Mutations in a minibinder against a DUF5655 domain-containing protein

The target was a DUF5655 domain-containing protein from Streptosporangiaceae.

Target sequence, possibly a single domain of the protein: MDLARHPLTDFEQCLVDAADDRGFNLTHLVKYYCELSHPDSHITCYLDRQRIPQNAIAVMIHPETDVTPLHTVHGLTVQSDLRHGSNMRRFPKRLHTGTKPIAYARLIQCADLSAFGRLLHALVPASTPRSRSFQAEGADP

Starting binder sequence: QNNYDRQFYVYYNKKDKSFYLTIYGYYGSVPYKDIDVKVTSLKAAYRELLKNGFSEDDKDDLDEEYDDALEEAQQ

Co-folded model of the target and the binder:
């Protein structure tokens, strides 16, 4: 974790703390993104750090996420266009401007910290299986 | 005004066996590619990055991208 090189602003720290309260851990940090991972569900999202100076909360979510429930969540704006960012290492890749596929995502704008919390809650289904993938030798197909 | 969506990566092109630095971004919602240039070393990639308005605090992220491209070249 490169906190010494890319320290969090106070606002970013508030967002990371809110994510941690909801089970999303800061698992990777670069200049452009905070990687927030929920280990029990294997869900990952990325906080877009390039928007923080404008006091905007922009969250990159998996491009295949079913966004239908998100349209009804107060304070969220679901962007129709997809965004690329090679540092979103856990997301699927497709061609962008070069010959190498790079990661891409759907952008969700959150109006405030409370909306950010509602987004994170909505990303984790209530009945999501625990991180029991490590139990594959004990779990029968 | 808020068109600071520029980012970069490094990749290995197997056809010409060369490393490339790509700088890309968005102007509003419109995607664009600034640069896709051959680089002969990490140092050359870093000079190119600085030439294009990035800063010294991007060096560690560039190091990671270059190492990833080196790994790709081994495949």
């Amino acid at each position: 974790m490169d906190l010494a090189r890319h320290p969090l602003t106070d606002f970013e720290q508030c967002l990371v703390d809110a994510a941690d309260d909801r089970g999303f851990n800061l698992t990777h940090l670069v200049k452009y993104y905070c990687e927030l991972s929920h280990p029990d569900s294997h869900i990952t999202c990325y906080l877009d750090r390039q928007r923080i100076p404008q006091n905007a909360i922009a969250v990159m979510i998996h491009p295949e996420t079913d966004v239908t429930p998100l349209h009804t969540v107060h304070g969220l704006t679901v962007q129709s266009d997809l965004r690329h960012g090679s540092n979103m290492r856990r997301f699927p890749k497709r061609l962008h401007t070069g010959t190498k596929p790079i990661a891409y995502a759907r952008l969700i704008q959150c109006a405030d910290l409370s909306a950010f919390g509602r987004l994170l809650h909505a990303l984790v289904p209530a009945s999501t299986p625990r991180s029991r993938s490590f139990q594959a030798e004990g779990a029968d197909p | 005004q808020n068109n600071y969506d520029r980012q970069f990566y490094v990749y290995y092109n197997k056809k010409d066996k060369s490393f490339y630095l790509t700088i890309y971004g968005y102007y509003g919602s419109v995607p664009y590619k600034d640069i896709d240039v051959k680089v002969t070393s990490l140092k050359a990639a870093y000079r190119e990055l600085l030439k294009n308005g990035f800063s010294e605090d991007d060096k560690d992220d560039l190091d990671e991208e270059y190492d990833d491209a080196l790994e790709e070249a081994q495949q």

All structures and binding outcomes described here were predicted by computation, and none was measured in an assay.

The first mutant, Asn3→Tyr in a loop of the binder, ranked higher than the starting design and became the current lead. Neither side chain kept a stable contact with the target, so the position itself offered no explanation, although binder Tyr11 gained a hydrogen bond to target Thr99.

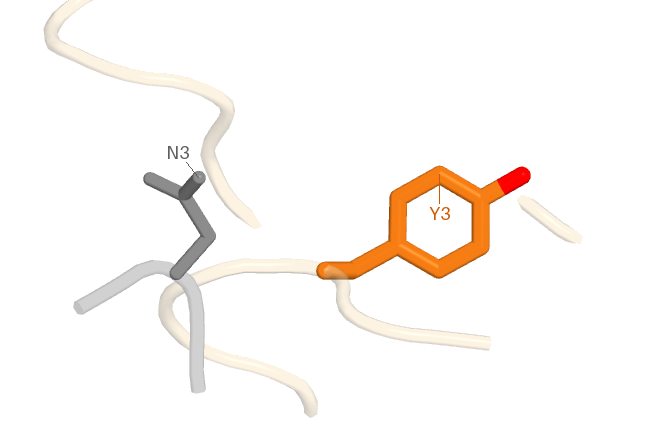
Asn3→Tyr, with the old binder laid onto the new pose, the old side chain gray and the new one orange; target residues, blue in close-ups, are too distant to appear here. Dashes in these pictures mark polar contacts in a single prediction; the text follows the consensus of the predictions, so the two can differ.

Asp61→Gln, in the binder's second helix, was predicted to bind far more tightly and was carried forward. Aspartate had rested against target Val30 and hydrogen-bonded to His6 and the Lys31 backbone. Glutamine kept the backbone bond, packed against target Lys31 and Tyr32, and hydrogen-bonded to Asn87. Binder Glu64 also engaged target Arg5 and His6, while some polar contacts elsewhere were lost. A longer, neutral amide that both donates and accepts hydrogen bonds probably suited this site better.

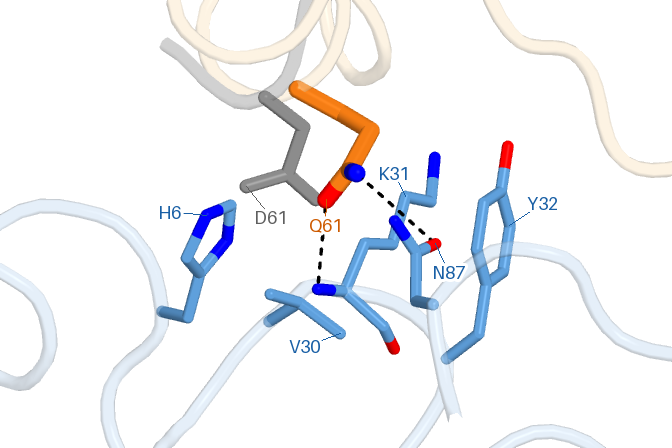
Asp61→Gln with target His6, Val30, Lys31, Tyr32 and Asn87.

Computed binding went down sharply when Asp60→Glu was combined with the reversal Gln61→Asp in the same helix. Both acids formed salt bridges to target Arg5, which Asp60 had only leaned against, but the glutamine's contacts with Lys31, Tyr32 and Asn87 disappeared. The added charge pairing apparently could not replace them, though the effect of Glu60 was not isolated.

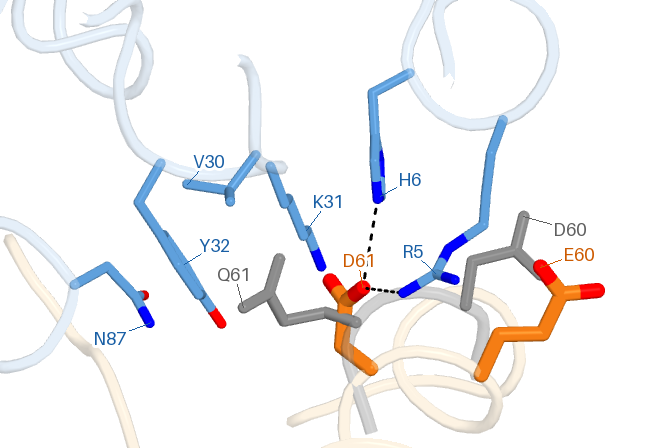
Asp60→Glu and Gln61→Asp with target Arg5, His6, Val30, Lys31, Tyr32 and Asn87.

Tyr24→Phe, in the binder's second strand, was strongly disfavored by the calculation. Tyrosine had lain against target Gly85 and Ile102 and hydrogen-bonded to the Ser86 backbone. The mutant could not be placed reliably on the target. Since phenylalanine lacks only the hydroxyl, that group may have helped to fix the binder's position.

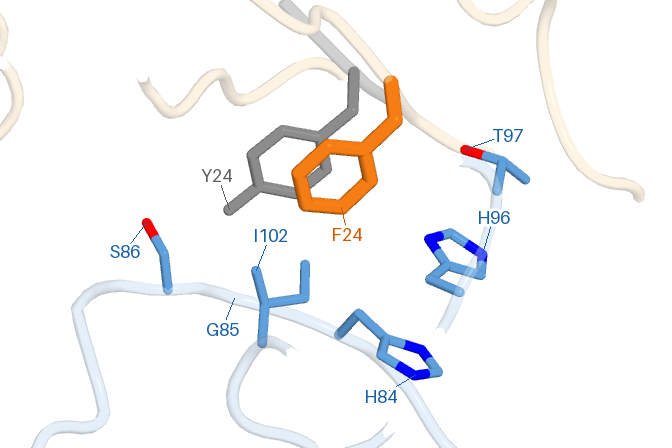
Tyr24→Phe with target His84, Gly85, Ser86, His96, Thr97 and Ile102.

In the first strand, Tyr4→Pro was expected to reduce affinity greatly. Tyrosine had only grazed target Arg51, and proline made no lasting contact. Elsewhere, binder Gln7 lost its packing against target Gln50, and binder Gln61 released target Lys31 as binder Asp57 took it up. Proline restricts the backbone and lacks an amide hydrogen, so it may have distorted the strand.

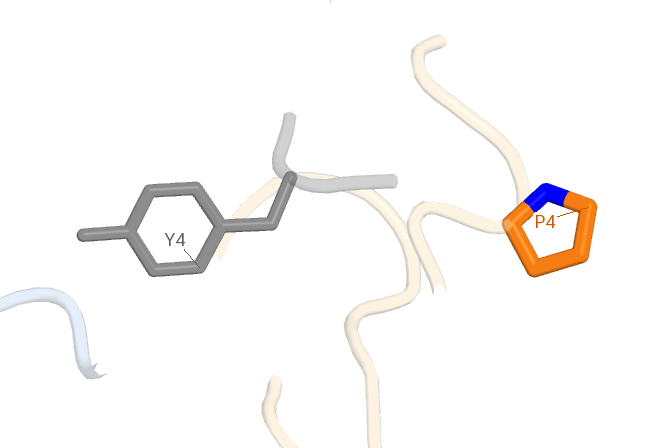
Tyr4→Pro, with the old binder laid onto the new pose and no target residue near enough to draw.

The second-helix mutant Asp58→Tyr ranked far below the current lead. Aspartate had packed against target Lys31 and formed a salt bridge with it, whereas the mutant yielded no dependable model of the complex. Lost charge pairing, added bulk or both could have been responsible.

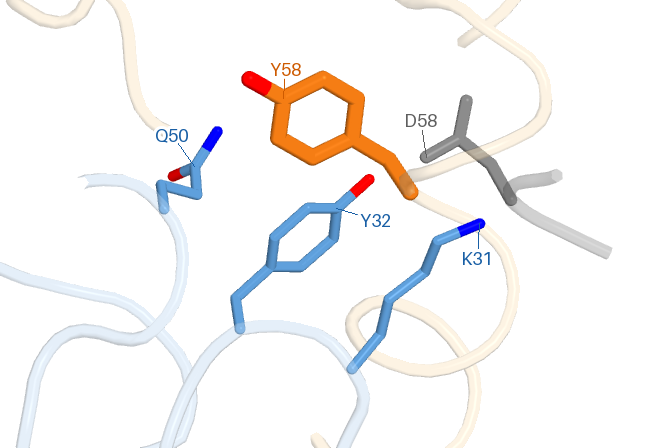
Asp58→Tyr with target Lys31, Tyr32 and Gln50.

Further along that helix, Glu64→Trp was predicted to bind much more weakly. Glutamate had made a salt bridge to target Arg5 and a hydrogen bond to His6. Tryptophan found no stable partner, and binder Gln61 lost its hold on target Lys31. This polar patch seemed to prefer a flexible acid to a large ring.

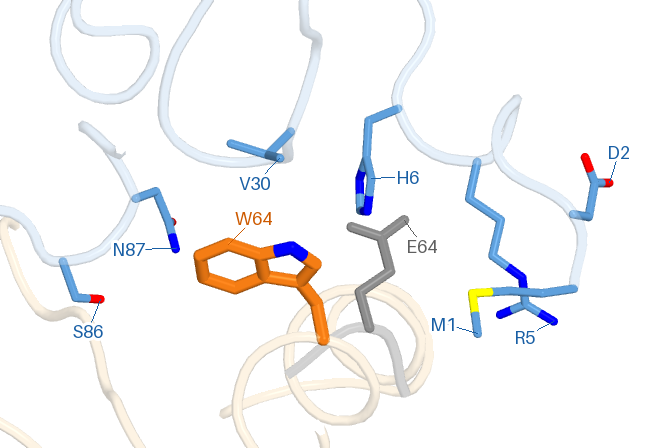
Glu64→Trp with target Met1, Asp2, Arg5, His6, Val30, Ser86 and Asn87.

Tyr32→Asn, in a binder loop, was favored by the calculation and joined the current lead. Both residues merely brushed target Thr97, so the contacts did not account for the gain.

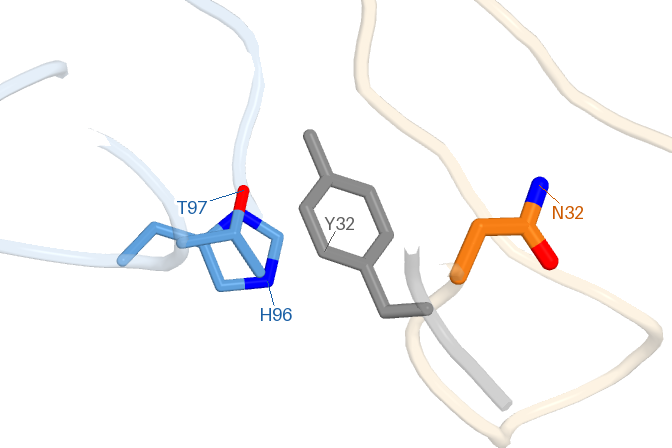
Binder Tyr32→Asn with target His96 and Thr97.

With Glu72→Trp, near the end of the second helix, computed binding fell steeply. Glutamate had formed a salt bridge with target Lys100, and the mutant's placement was uncertain. A neutral indole cannot complement the lysine's charge, which plausibly contributed.

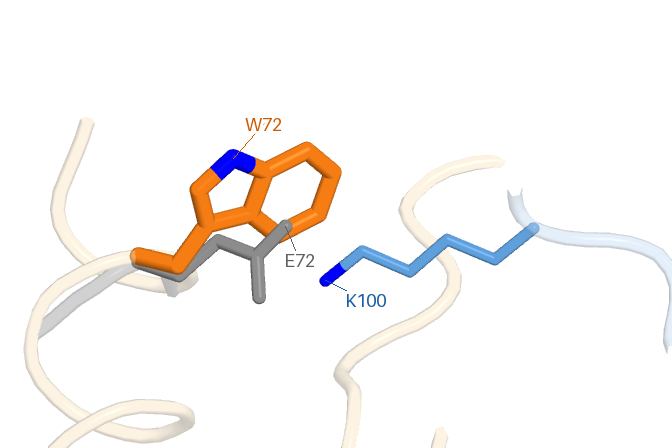
Glu72→Trp with target Lys100, the mutant laid onto the earlier design's pose.

The double mutant Tyr4→Pro and Tyr24→Phe ranked far lower. Pro4 made only glancing contact with target Gln50. Phe24 nestled against target His84, Gly85, His96 and Ile102 without bonding to Ser86, and binder Tyr26 lost its hydrogen bonds to target His96 and the His84 backbone. Each mutation had been disfavored alone, so both may have contributed.

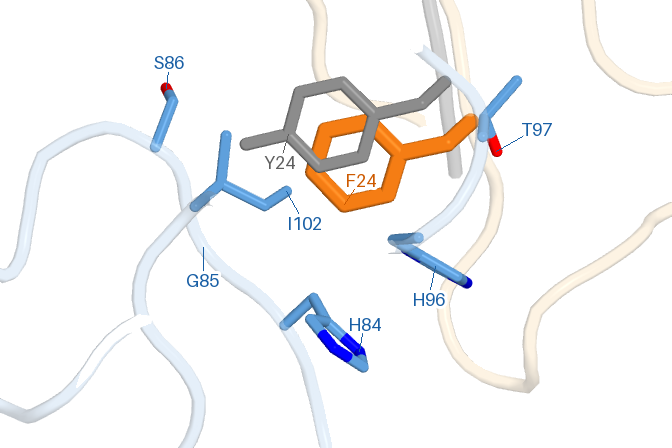
Tyr24→Phe in the double mutant, with target His84, Gly85, Ser86, His96, Thr97 and Ile102.

Made alone in the lead that now carried Asn32, Tyr24→Phe was again expected to reduce affinity greatly. The ring added packing against target His84 and His96, but the Ser86 backbone bond was gone, as was the bond from binder Tyr26 to target His96. Broader packing appeared to be a poor substitute for a directional hydrogen bond, even though binder Gln7 now reached the Ser86 backbone.

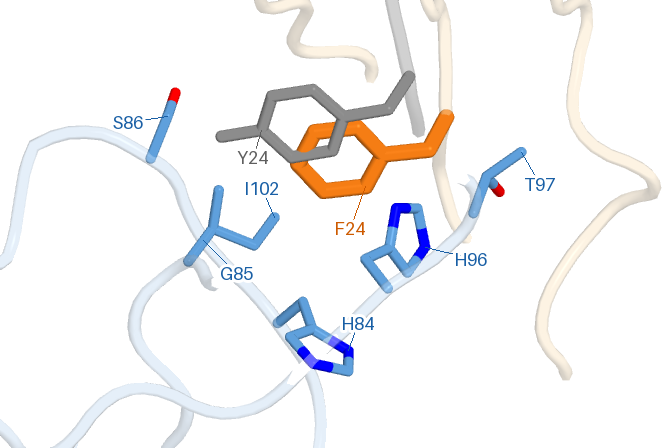
Tyr24→Phe alone, with target His84, Gly85, Ser86, His96, Thr97 and Ile102.

The loop mutation Asp34→Glu was heavily disfavored by the calculation. Aspartate had sat against target Thr97 and hydrogen-bonded to the Gly98 backbone, and glutamate maintained neither contact. With the charge unchanged, the extra methylene probably spoiled the fit to this target loop.

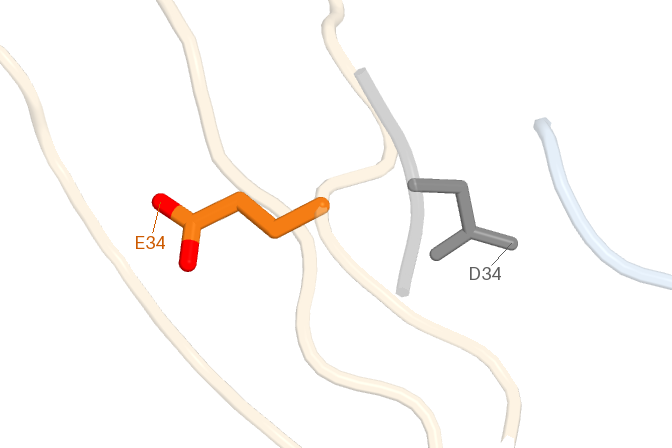
Asp34→Glu, with the old binder laid onto the new pose and no target residue near enough to draw.

Tyr9→Gln, in the first strand, was predicted to bind far more weakly. Tyrosine had covered target Ser86, Lys100 and Ile102, and no trustworthy arrangement emerged for the mutant. A flexible amide presumably could not supply the ring's broad, flat surface.

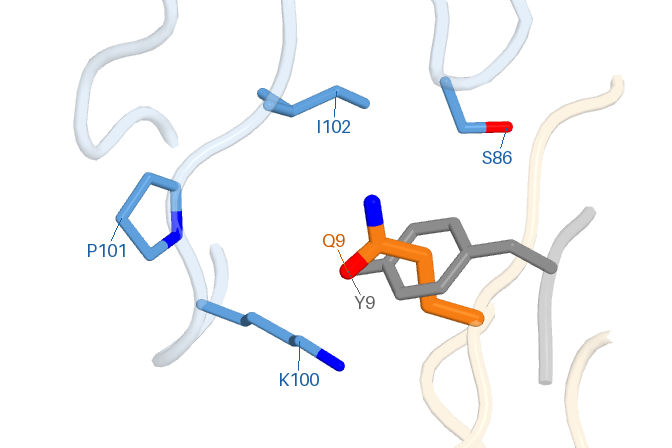
Tyr9→Gln with target Ser86, Lys100, Pro101 and Ile102.

When Thr22→Asn in the second strand was paired with Asn52→Arg in the first helix, computed binding went up, and both were kept. Neither original residue had a persistent target contact, nor did Arg52, and Asn22 only skimmed target Gly98. Binder Tyr11 and Asp34 actually lost their hydrogen bonds to target Thr99 and Gly98, respectively. The contacts left the gain unexplained, and neither mutation could be credited alone.

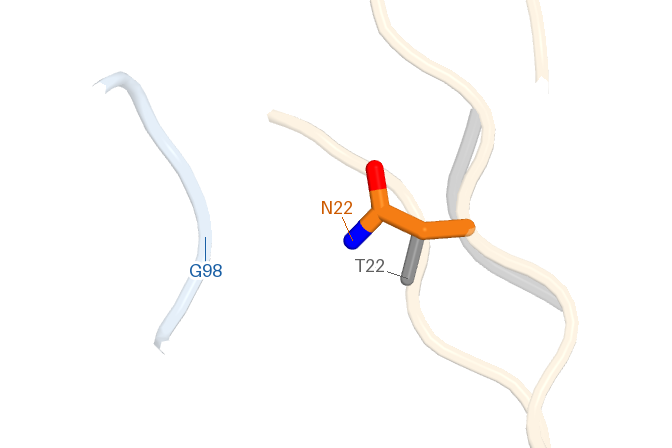
Thr22→Asn with target Gly98.

Tyr26→Leu in the second strand, together with Asp57→Tyr in the second helix, ranked much lower. Leucine still lay against target Arg83 but gave up the packing against His96 and the hydrogen bonds to His96 and the His84 backbone. Tyr57 scarcely reached target Lys31, to which the Asp57 backbone had been hydrogen-bonded. Either the missing phenol at 26 or the new bulk at 57 could have mattered.

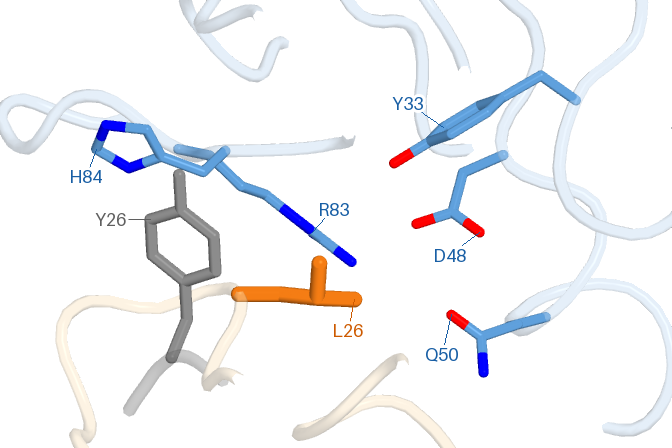
Tyr26→Leu with target Tyr33, Asp48, Gln50, Arg83 and His84, the old binder laid onto the new pose.

Combining Tyr24→Phe with Gln61→Asp was expected to reduce affinity by a wide margin. Phe24 packed more extensively but lacked the bond to the target's Ser86 backbone. Asp61 replaced the glutamine's network with faint contacts to target His6 and Lys31, and binder Glu64 lost its salt bridge to target Arg5. This agreed with earlier results at both positions without separating their shares.

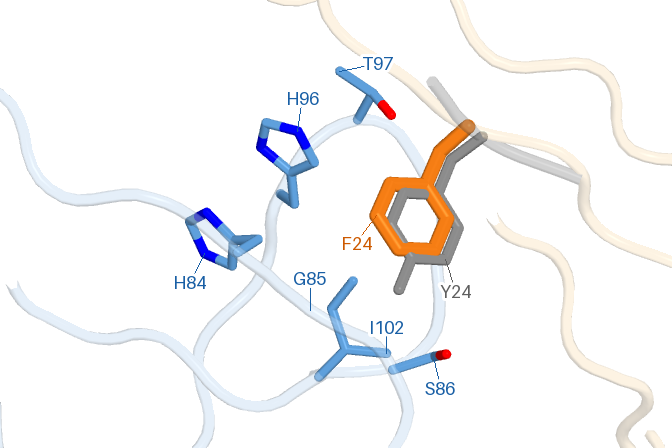
Tyr24→Phe in the mutant also carrying Asp61, with target His84, Gly85, Ser86, His96, Thr97 and Ile102.

Asn22→Ser, in the second strand, ranked lower and was not kept. The shorter serine lost the marginal contact with target Gly98. Asparagine thus seemed preferable to serine here, though so light a contact was a thin explanation.

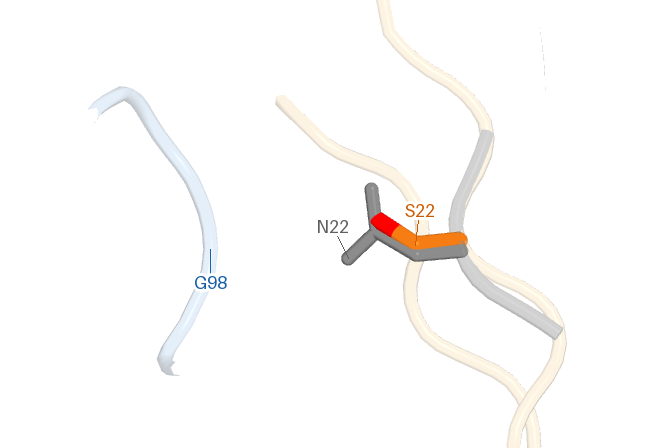
Asn22→Ser with target Gly98.

The best design overall carried Asn3→Tyr, Thr22→Asn, Tyr32→Asn, Asn52→Arg and Asp61→Gln. It ranked far above the starting design, and its interface was predicted with confidence.

Final binder sequence: QNYYDRQFYVYYNKKDKSFYLNIYGYYGSVPNKDIDVKVTSLKAAYRELLKRGFSEDDKDQLDEEYDDALEEAQQ

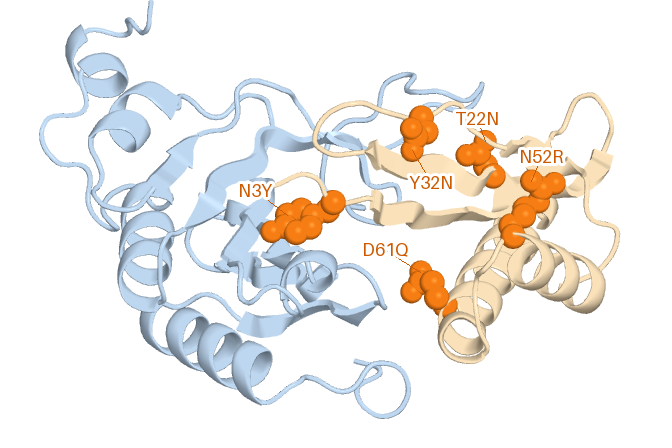
The whole final complex, with the target pale blue, the binder pale orange and the side chains that differ from the start shown as orange spheres.

Against this target, the predictions favored aromatic residues on the binder's strands and polar, mostly acidic residues on its second helix. On the strands, they preferred a ring at position 9 over target Ser86 and Ile102, and tyrosine at 24 bonded to the Ser86 backbone. Tyrosine at 26, against target Arg83, His84 and His96, probably mattered too, although it was never changed alone. Binder Asp5, paired with target Arg51 and Arg83, and binder Gln7 and Phe8, against target Tyr32, also belonged to the interface but went untested.

On the helix, the largest predicted gain came from glutamine at 61, which joined target Lys31, Tyr32 and Asn87. Acids were favored at 58, 64 and 72, opposite target Lys31, Arg5 and Lys100, respectively. In the loops, the calculation preferred the short aspartate at 34, asparagine at 32, and tyrosine at 3, which lay against target Arg51 and Gln54 in the final model. The predictions argued against replacing the helix acids with bulky aromatics, putting proline at 4, lengthening Asp34, returning to aspartate at 61, or removing the hydroxyl of Tyr24.